User: Two sequences are on the table, and I want to learn what improves the second against the first.
Target: MESLNSQSKPERATISNYLTLQKNLDEVIGKIGLCRTIELVKSFIDNSSIGVNETEKFKLIATYIIAQTIRSFDLKEDDFYTSKIREYRDARMACFHLLKRYTDCSYAKIGEAFEQKKRNILYFCQKCDEMLSIPDFYPVFTSRYKRVEDQVLLFISKLP
Starting nanobody: QVQLQESGGGLVQAGGSLRLSCAASGNTSRILIMGWYRQAPGKEREFVASIIKVGYANYADSVKGRFTISRDNAKNTVYLQMNSLKPEDTAVYYCAVKRGGDTPDFDFDEYWGQGTQVTVSS

In silico complex, binder last:
């Protein structure tokens, strides 16, 4: 039996993703109520759309991401910014990627905060995307990154 | 290429406070990390506190809650507010700076001050 349609896979994947989202939203609403669910989603949207004039909020989020990355990768804070050891480079890569993903800041702005050129931030973010796309080859990195990501999402959703 | 000038050291009674300052001069662009280390007589130099450009601060366990590091990025100056001082805090306090260059992100240069004496009497 031809169960597969000749239609584009993107159309079927899109419908499945929306059904999954709806199911997850219904579950959250069931646990904390509709009003609180709306508040959390709105808080995340507002806080992840950081503009030029929100320097203090950027510092707060950056500080949190740095702290959680150091913790998840089990690193010494003294060496986090400058060590050439692979585990430290991977942690900085995760940190830059999470900042780019969840602060809506440019590569240049992130680079300014760490005294790195924007092309270096771009390189690390692209490398991070590559590693996350093949998690079976990078299981430890992917696990540590996802742990930090979960904490960052929760933190941003709870900011005022 | 970076010169560091510490100030604010001295003699103080236990329980007292001091504020250390360190001004960076010379080639001060791209300073990422500013911090304080200390060395007591007969001991190795130990980390006290550091702060990066975005304001993330790190402290040694022995000084948490008593010492506060801050920096003024416009003046390239780092401060260490030391409260509730103990005789065990007696040491030469050194300012340290890590400055980035135009090279890969792993090429930070480290600069040190000459130190300032802090003496806490009982």
């Amino acid at each position: 039996m031809e169960s597969l349609n000749s239609q584009s896979k993107p159309e079927r994947a899109t419908i499945s993703n929306y059904l999954t989202l709806q199911k997850n939203l219904d579950e959250v609403i069931g646990k904390i109520g509709l009003c609180r669910t709306i508040e959390l989603v709105k808080s995340f949207i507002d806080n992840s759309s950081i503009g030029v004039n929100e320097t203090e909020k950027f510092k707060l989020i950056a500080t949190y991401i740095i702290a959680q990355t150091i913790r998840s990768f089990d690193l010494k804070e003294d060496d986090f910014y400058t060590s050439k050891i692979r585990e430290y480079r991977d942690a900085r890569m995760a940190c830059f990627h999470l900042l780019k993903r969840y602060t809506d800041c440019s590569y240049a702005k992130i680079g300014e905060a760490f005294e790195q050129k924007k092309r270096n931030i771009l390189y690390f973010c692209q490398k991070c995307d590559e590693m996350l796309s093949i998690p079976d080859f990078y299981p430890v990195f992917t696990s540590r990154y996802k742990r930090v990501e979960d904490q960052v999402l929760l933190f941003i959703s709870k900011l005022p | 290429q970076v010169q560091l000038q510490e100030s604010g050291g001295g003699l103080v009674q236990a329980g007292g406070s001091l504020r250390l300052s360190c001004a960076a001069s010379g080639n001060t662009s791209r300073i990422l990390i500013m911090g304080w280390y200390r060395q007591a007589p007969g001991k190795e130099r130990e980390f006290v506190a550091s702060i990066i450009k975005v304001g993330y601060a790190n402290y040694a366990d022995s000084v948490k809650g008593r010492f506060t590091i801050s920096r003024d990025n416009a003046k390239n100056t780092v401060y260490l507010q030391m409260n509730s001082l103990k005789p065990e805090d007696t040491a030469v306090y050194y300012c340290a700076v890590k400055r980035g260059g135009d090279t890969p992100d792993f090429d930070f240069d480290e600069y040190w001050g000459q130190g300032t004496q802090v003496t806490v009497s009982s």
What is the target, and where does the nanobody sit?

Model: The target is the C-terminal domain of a chromosomal replication initiator protein, DnaA, from Bacteroidota. DnaA starts bacterial chromosome replication by binding DNA at the origin. The modelled site is mostly helical, with some loop. It mixes nonpolar residues (Ala62, Ile66, Ala67, Ala113, Phe114), acidic ones (Glu77, Asp78, Glu115) and basic ones (Lys84, Arg92, Lys117), with Tyr81 and Thr82 among them. Nanobody residues are numbered sequentially along the chain. Nothing here is measured: the structures are computed, and each effect comes from comparing how a structure prediction model scores the interfaces.

User: Start with CDR3. What does isoleucine in place of the nanobody's Pro104 do?

Model: In the starting design, the first parent, Pro104 has no steady contact with the target. The modelled interaction stays about level, so the parent is kept. Ile104 only grazes target Arg119 and Asn120, while the nanobody's Phe47 loses its contact with Asp78. A side chain at the margin of the interface probably has little to offer either way.

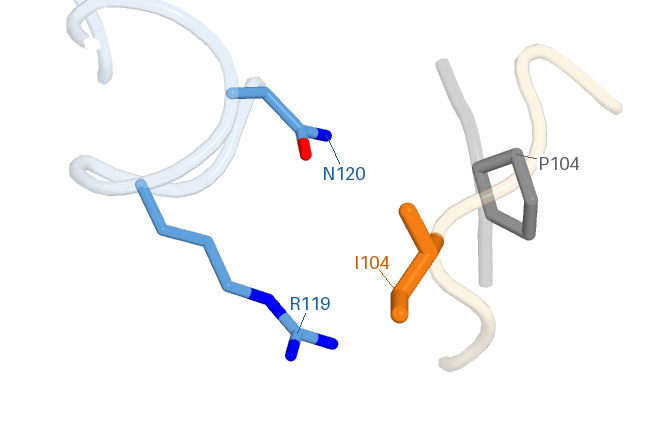
Isoleucine in place of Pro104, with the old side chain in gray, the new one in orange and target residues Arg119 and Asn120 in blue. Only one of the repeated predictions is pictured each time, with dashes for its possible hydrogen bonds; some don't hold up in repeat predictions, and the text doesn't count them.

User: Next, CDR1: tyrosine in place of the nanobody's Leu32?

Model: Leu32 lies against Tyr81, Phe114 and Glu115 of the target. This variant is a much poorer predicted binder, and the parent stays. The model gives no reliable placement for the complex, so new contacts can't be read. One plausible reason is that tyrosine is larger and more polar than the leucine that fits there.

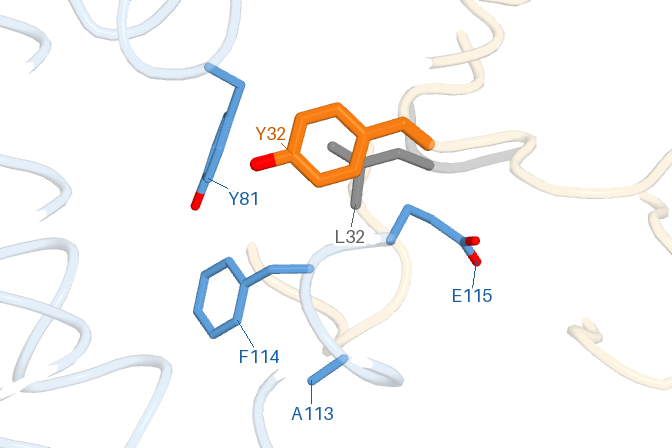
Tyrosine in place of Leu32, near target residues Tyr81, Phe114 and Glu115.

User: And leucine in place of Phe106, in CDR3?

Model: Phe106 rests on the target's Arg92. The replacement leaves predicted binding essentially unchanged, and the parent carries on. Leu106 makes only a slight contact with Lys84, and Phe47 again loses touch with Asp78. Perhaps the aromatic ring contributes little here, since a smaller nonpolar side chain does about as well.

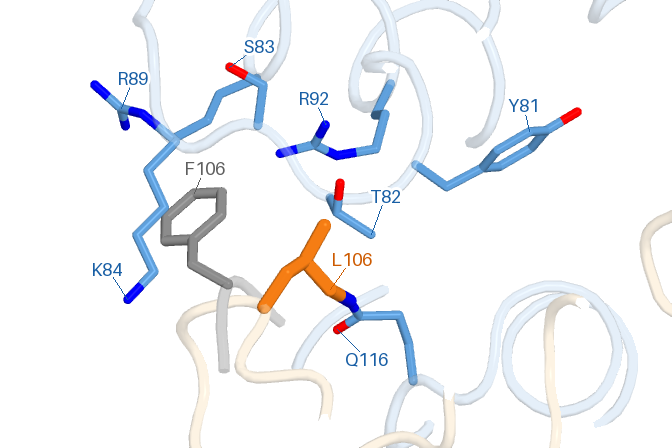
Leucine in place of Phe106, with target residues Lys84 and Arg92 among those drawn.

User: What about threonine in place of Ile52, in CDR2?

Model: Ile52 sits against the target's Tyr81. The variant is expected to be a far weaker binder, so the parent is retained. Its modelled pose is too uncertain to yield contacts. Threonine is more polar than isoleucine, which probably makes it a poorer partner for an aromatic ring.

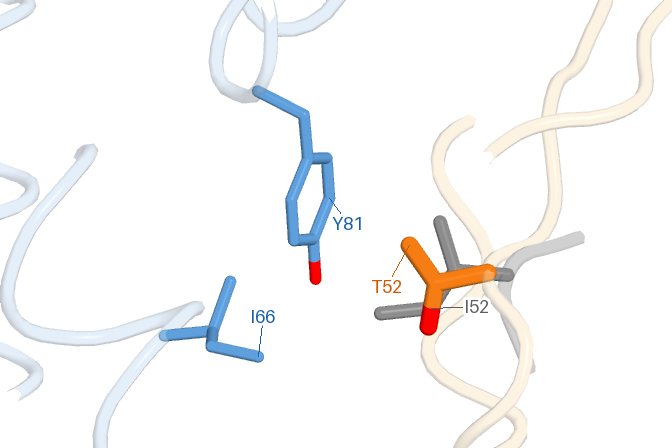
Threonine in place of Ile52, near target residues Ile66 and Tyr81.

User: Still in CDR2, serine in place of Asn58?

Model: Asn58 hydrogen-bonds to the target's Glu77 and Asp78 and also lies against Glu77. With serine, the design is predicted to bind more tightly, and it becomes the new parent. Ser58 keeps the hydrogen bond and the close contact with Glu77 but loses the one to Asp78. The contact list therefore doesn't explain the gain; serine's smaller size may suit the spot.

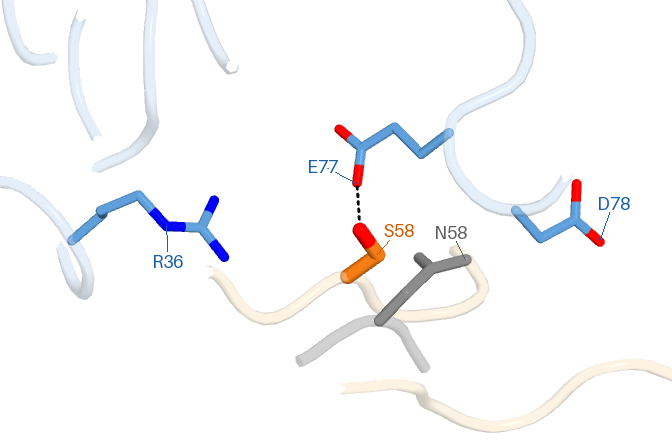
Serine in place of Asn58, near target residues Glu77 and Asp78.

User: Now lysine in place of Tyr56, also in CDR2?

Model: Tyr56 reaches Thr63, Ile66, Ala67 and Ile70 on the target and hydrogen-bonds to Glu77. The replacement is predicted to weaken binding severely, and the parent with Ser58 stays. No trustworthy pose comes out, so Lys56 can't be assigned contacts. Its positive charge could in principle attract Glu77, but that probably doesn't make up for losing an aromatic ring among nonpolar neighbors.

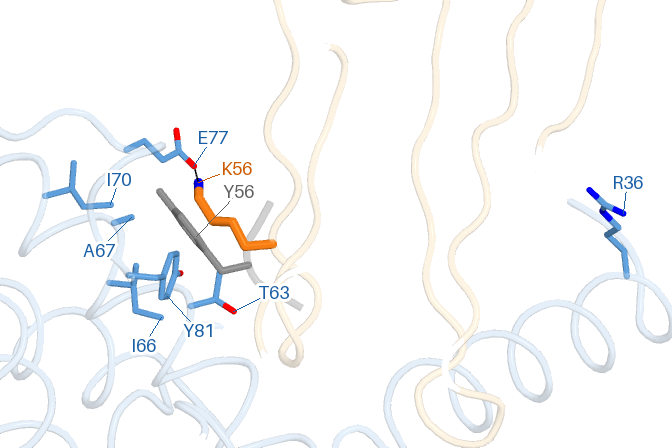
Lysine in place of Tyr56, with target residues Ile66, Ala67, Ile70 and Glu77 among those drawn.

User: How does isoleucine in place of Val54 fare?

Model: Val54, in CDR2, touches the target's Ala113. Here the modelled interaction gets stronger, so Ile54 joins Ser58 in the new parent. Ile54 still meets Ala113. It is slightly larger than valine and just as nonpolar, which likely lets it cover a little more of that surface.

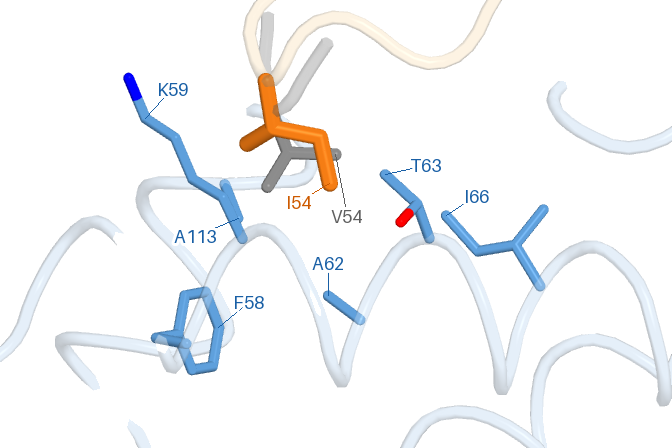
Isoleucine in place of Val54, with target residues Ala62, Ile66 and Ala113 among those drawn.

User: And leucine in place of Ile33, in CDR1?

Model: Ile33 leans on the target's Tyr81. Predicted binding barely moves, and the parent is unchanged. Leu33 makes the same contact with Tyr81, as might be expected of two nonpolar side chains of equal size.

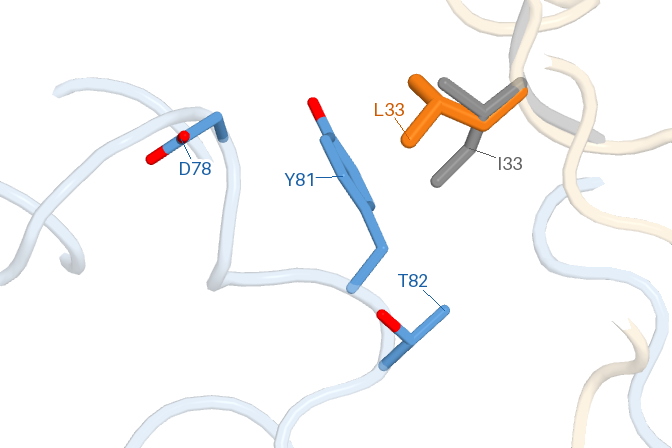
Leucine in place of Ile33, near target residues Asp78, Tyr81 and Thr82.

User: Does isoleucine in place of Pro104 behave differently in this newer parent?

Model: Pro104 now has a faint contact with the target's Asn120. Even so, the variant comes out roughly even with the parent, which remains in place. Ile104 has no steady contact at all, although the nanobody's Arg30 picks up one with Glu115. As before, the position seems too peripheral to matter much.

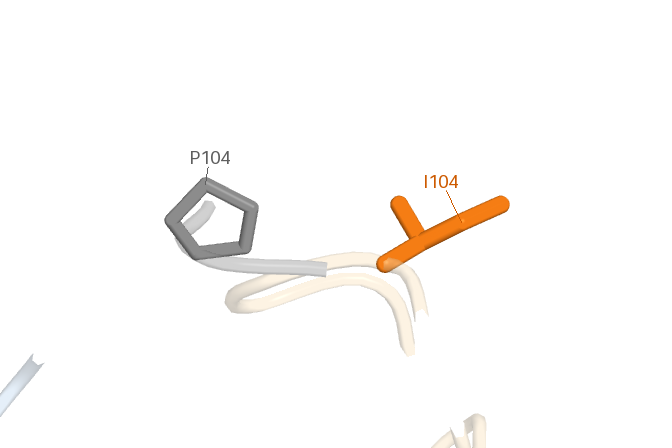
Isoleucine in place of Pro104, with the old binder laid onto the new pose and no target residue close enough to be drawn.

User: Try a change that keeps the charge: arginine in place of Lys98, in CDR3.

Model: Lys98 only brushes the target's Asp78 and Thr82. With arginine, the variant is a better predicted binder and becomes the parent, alongside Ser58 and Ile54. Arg98 forms a salt bridge with Asp78, a hydrogen bond to that residue's backbone and another to Thr82. Elsewhere, Tyr37 gains a hydrogen bond to Asp78, and Arg30 and Phe108 both gain contact with Glu115. Arginine can make more hydrogen bonds than lysine, which probably helps beside an acidic residue and a polar one.

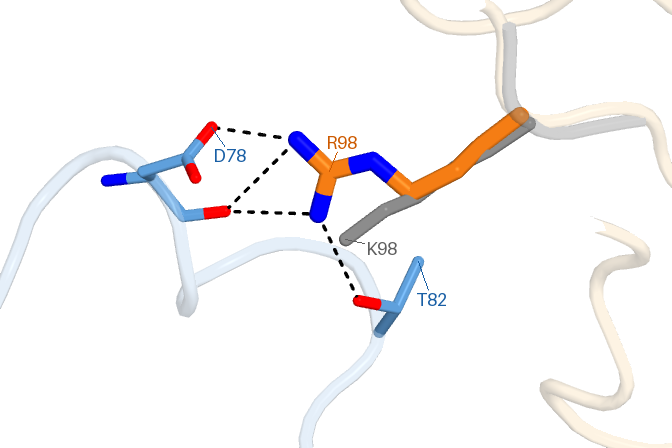
Arginine in place of Lys98, near target residues Asp78 and Thr82.

User: With Arg98 in place, what happens when asparagine replaces Ser58?

Model: Ser58 hydrogen-bonds to the target's Glu77 and lies against it. Asparagine is predicted to weaken binding, so the parent keeps its serine. Asn58 still touches Glu77 but without the hydrogen bond, and Phe108 loses its contact with Glu115. The lost hydrogen bond may be part of the cost, and the result agrees with the earlier preference for serine.

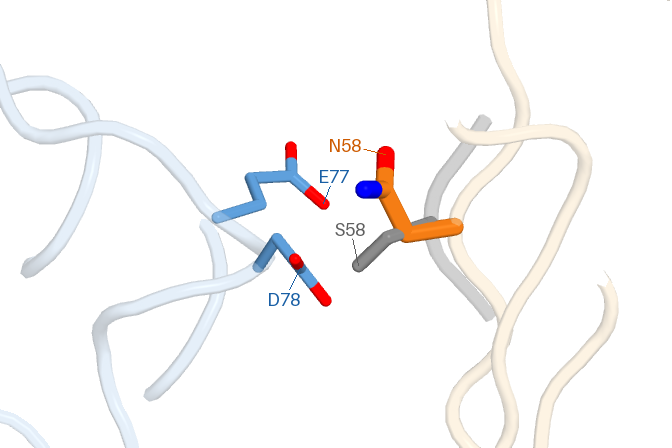
Asparagine in place of Ser58, near target residues Glu77 and Asp78.

User: Could something bigger work at 54, such as tyrosine in place of Ile54?

Model: Ile54 now touches both Ala62 and Ala113 of the target. The modelled interaction gets much weaker, and the parent stands. Tyr54 keeps Ala113 but loses Ala62, while Arg98 gains a contact with Thr82. Tyrosine is probably too bulky, or too polar, for a spot lined by small alanines.

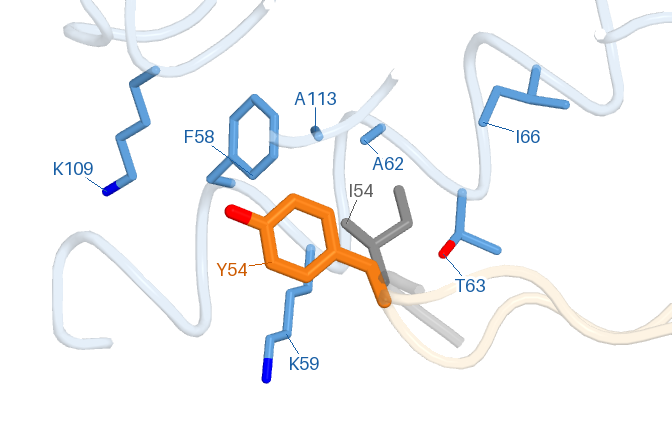
Tyrosine in place of Ile54, with target residues Ala62 and Ala113 among those drawn.

User: Another swap of like charges, then: arginine in place of Lys53, in CDR2?

Model: Lys53 forms a salt bridge with the target's Glu115 and a hydrogen bond to the backbone of Glu112. The variant is expected to bind far more weakly, and the parent is kept. Arg53 shows both of those same contacts, so they don't account for the drop. Two contacts do vanish elsewhere: Arg98's hydrogen bond to the Asp78 backbone and Phe108's touch on Glu115. Whether they cause the loss is unclear.

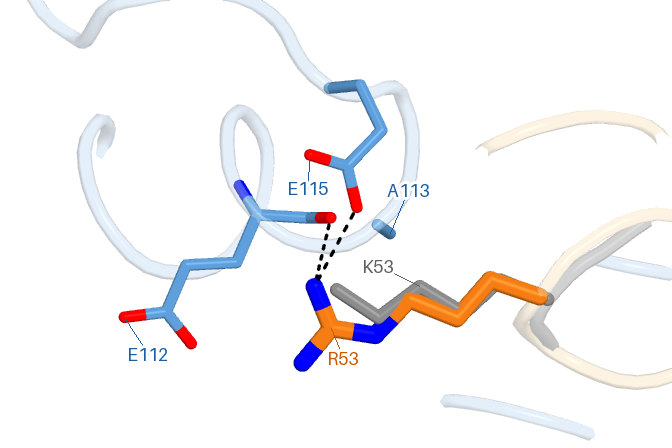
Arginine in place of Lys53, near target residues Glu112, Ala113 and Glu115.

User: What if position 56 turns acidic, with aspartate in place of Tyr56?

Model: In this parent Tyr56 lies against Thr63, Ile66 and Ala67 and hydrogen-bonds to Glu77. Aspartate makes a much poorer predicted binder, and the parent is unchanged. Asp56 hydrogen-bonds to Tyr81 instead. Asp102 gains contact with Lys117 and Pro104 with Asn120, but Arg98 loses its bonds to Asp78, and Phe108 its contact with Glu115. A small, negatively charged side chain likely suits neither the nonpolar neighbors nor nearby Glu77.

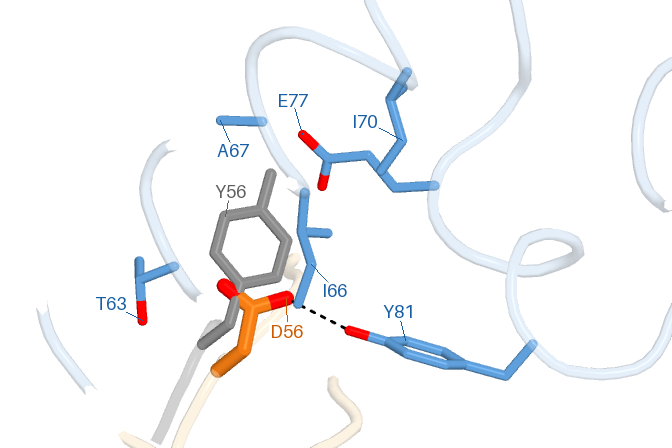
Aspartate in place of Tyr56, with target residues Ile66, Ala67, Glu77 and Tyr81 among those drawn.

User: And valine in place of Ser58?

Model: Ser58 has its hydrogen bond and close contact with the target's Glu77. Valine is predicted to weaken binding greatly, so the parent stays as it is. Val58 still rests against Glu77 but can't hydrogen-bond through its side chain. The hydrogen bonds from Tyr37 and Arg98 to Asp78 disappear too, along with Arg98's salt bridge. A nonpolar side chain is probably a poor match for this acidic patch.

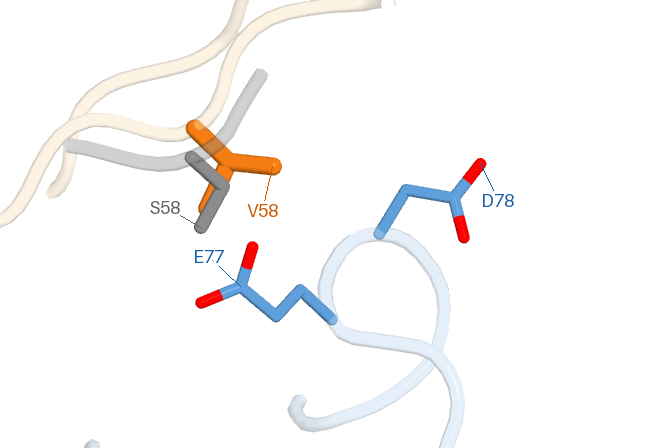
Valine in place of Ser58, near target residues Glu77 and Asp78.

User: Which design comes out on top?

Model: It is the last parent, which carries Ser58, Ile54 and Arg98 and is predicted to bind far more tightly than the starting nanobody.
Final design: QVQLQESGGGLVQAGGSLRLSCAASGNTSRILIMGWYRQAPGKEREFVASIIKIGYASYADSVKGRFTISRDNAKNTVYLQMNSLKPEDTAVYYCAVRRGGDTPDFDFDEYWGQGTQVTVSS

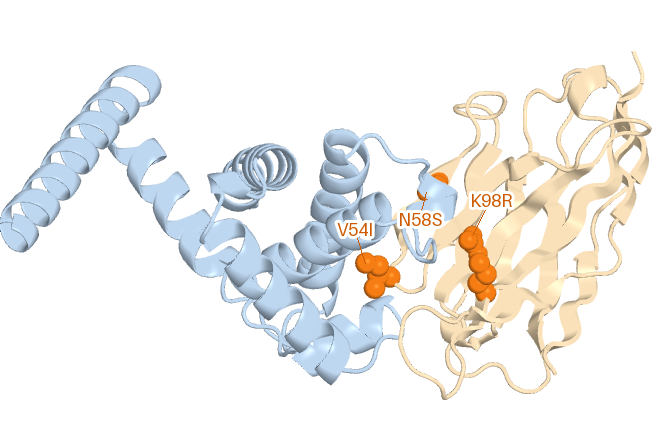
The whole final complex, with the target in pale blue, the nanobody in pale orange and the side chains that differ from the start as orange spheres.

User: So what does this target want from a binder?

Model: The predictions favor a nonpolar core with polar and charged contacts around it. Tyrosine is the best of the three side chains tried at 56, where it meets Thr63, Ile66 and Ala67 and bonds to Glu77; lysine and aspartate both fail badly there. Position 54 favors a mid-sized nonpolar side chain against Ala62 and Ala113, with isoleucine ahead of valine and tyrosine far behind. Around Tyr81, positions 32 and 52 favor leucine and isoleucine over more polar replacements, while 33 accepts either isoleucine or leucine.

The acidic residues call for different chemistry. Beside Glu77, position 58 favors small, polar serine over asparagine, and nonpolar valine does worst. Facing Asp78 and Thr82, position 98 favors arginine over lysine. Yet lysine is strongly preferred at 53, near Glu112 and Glu115, for reasons the contacts don't show, so arginine is no universal upgrade.

Positions 104 and 106 look more forgiving: isoleucine at 104 and leucine at 106 change little, though the latter was tried only in the starting design. Asp107's salt bridge with Lys84 appears in the final model, but no replacement tests it. The main things to avoid are polar or charged side chains in the nonpolar core, excess bulk at 54 and a nonpolar residue at 58.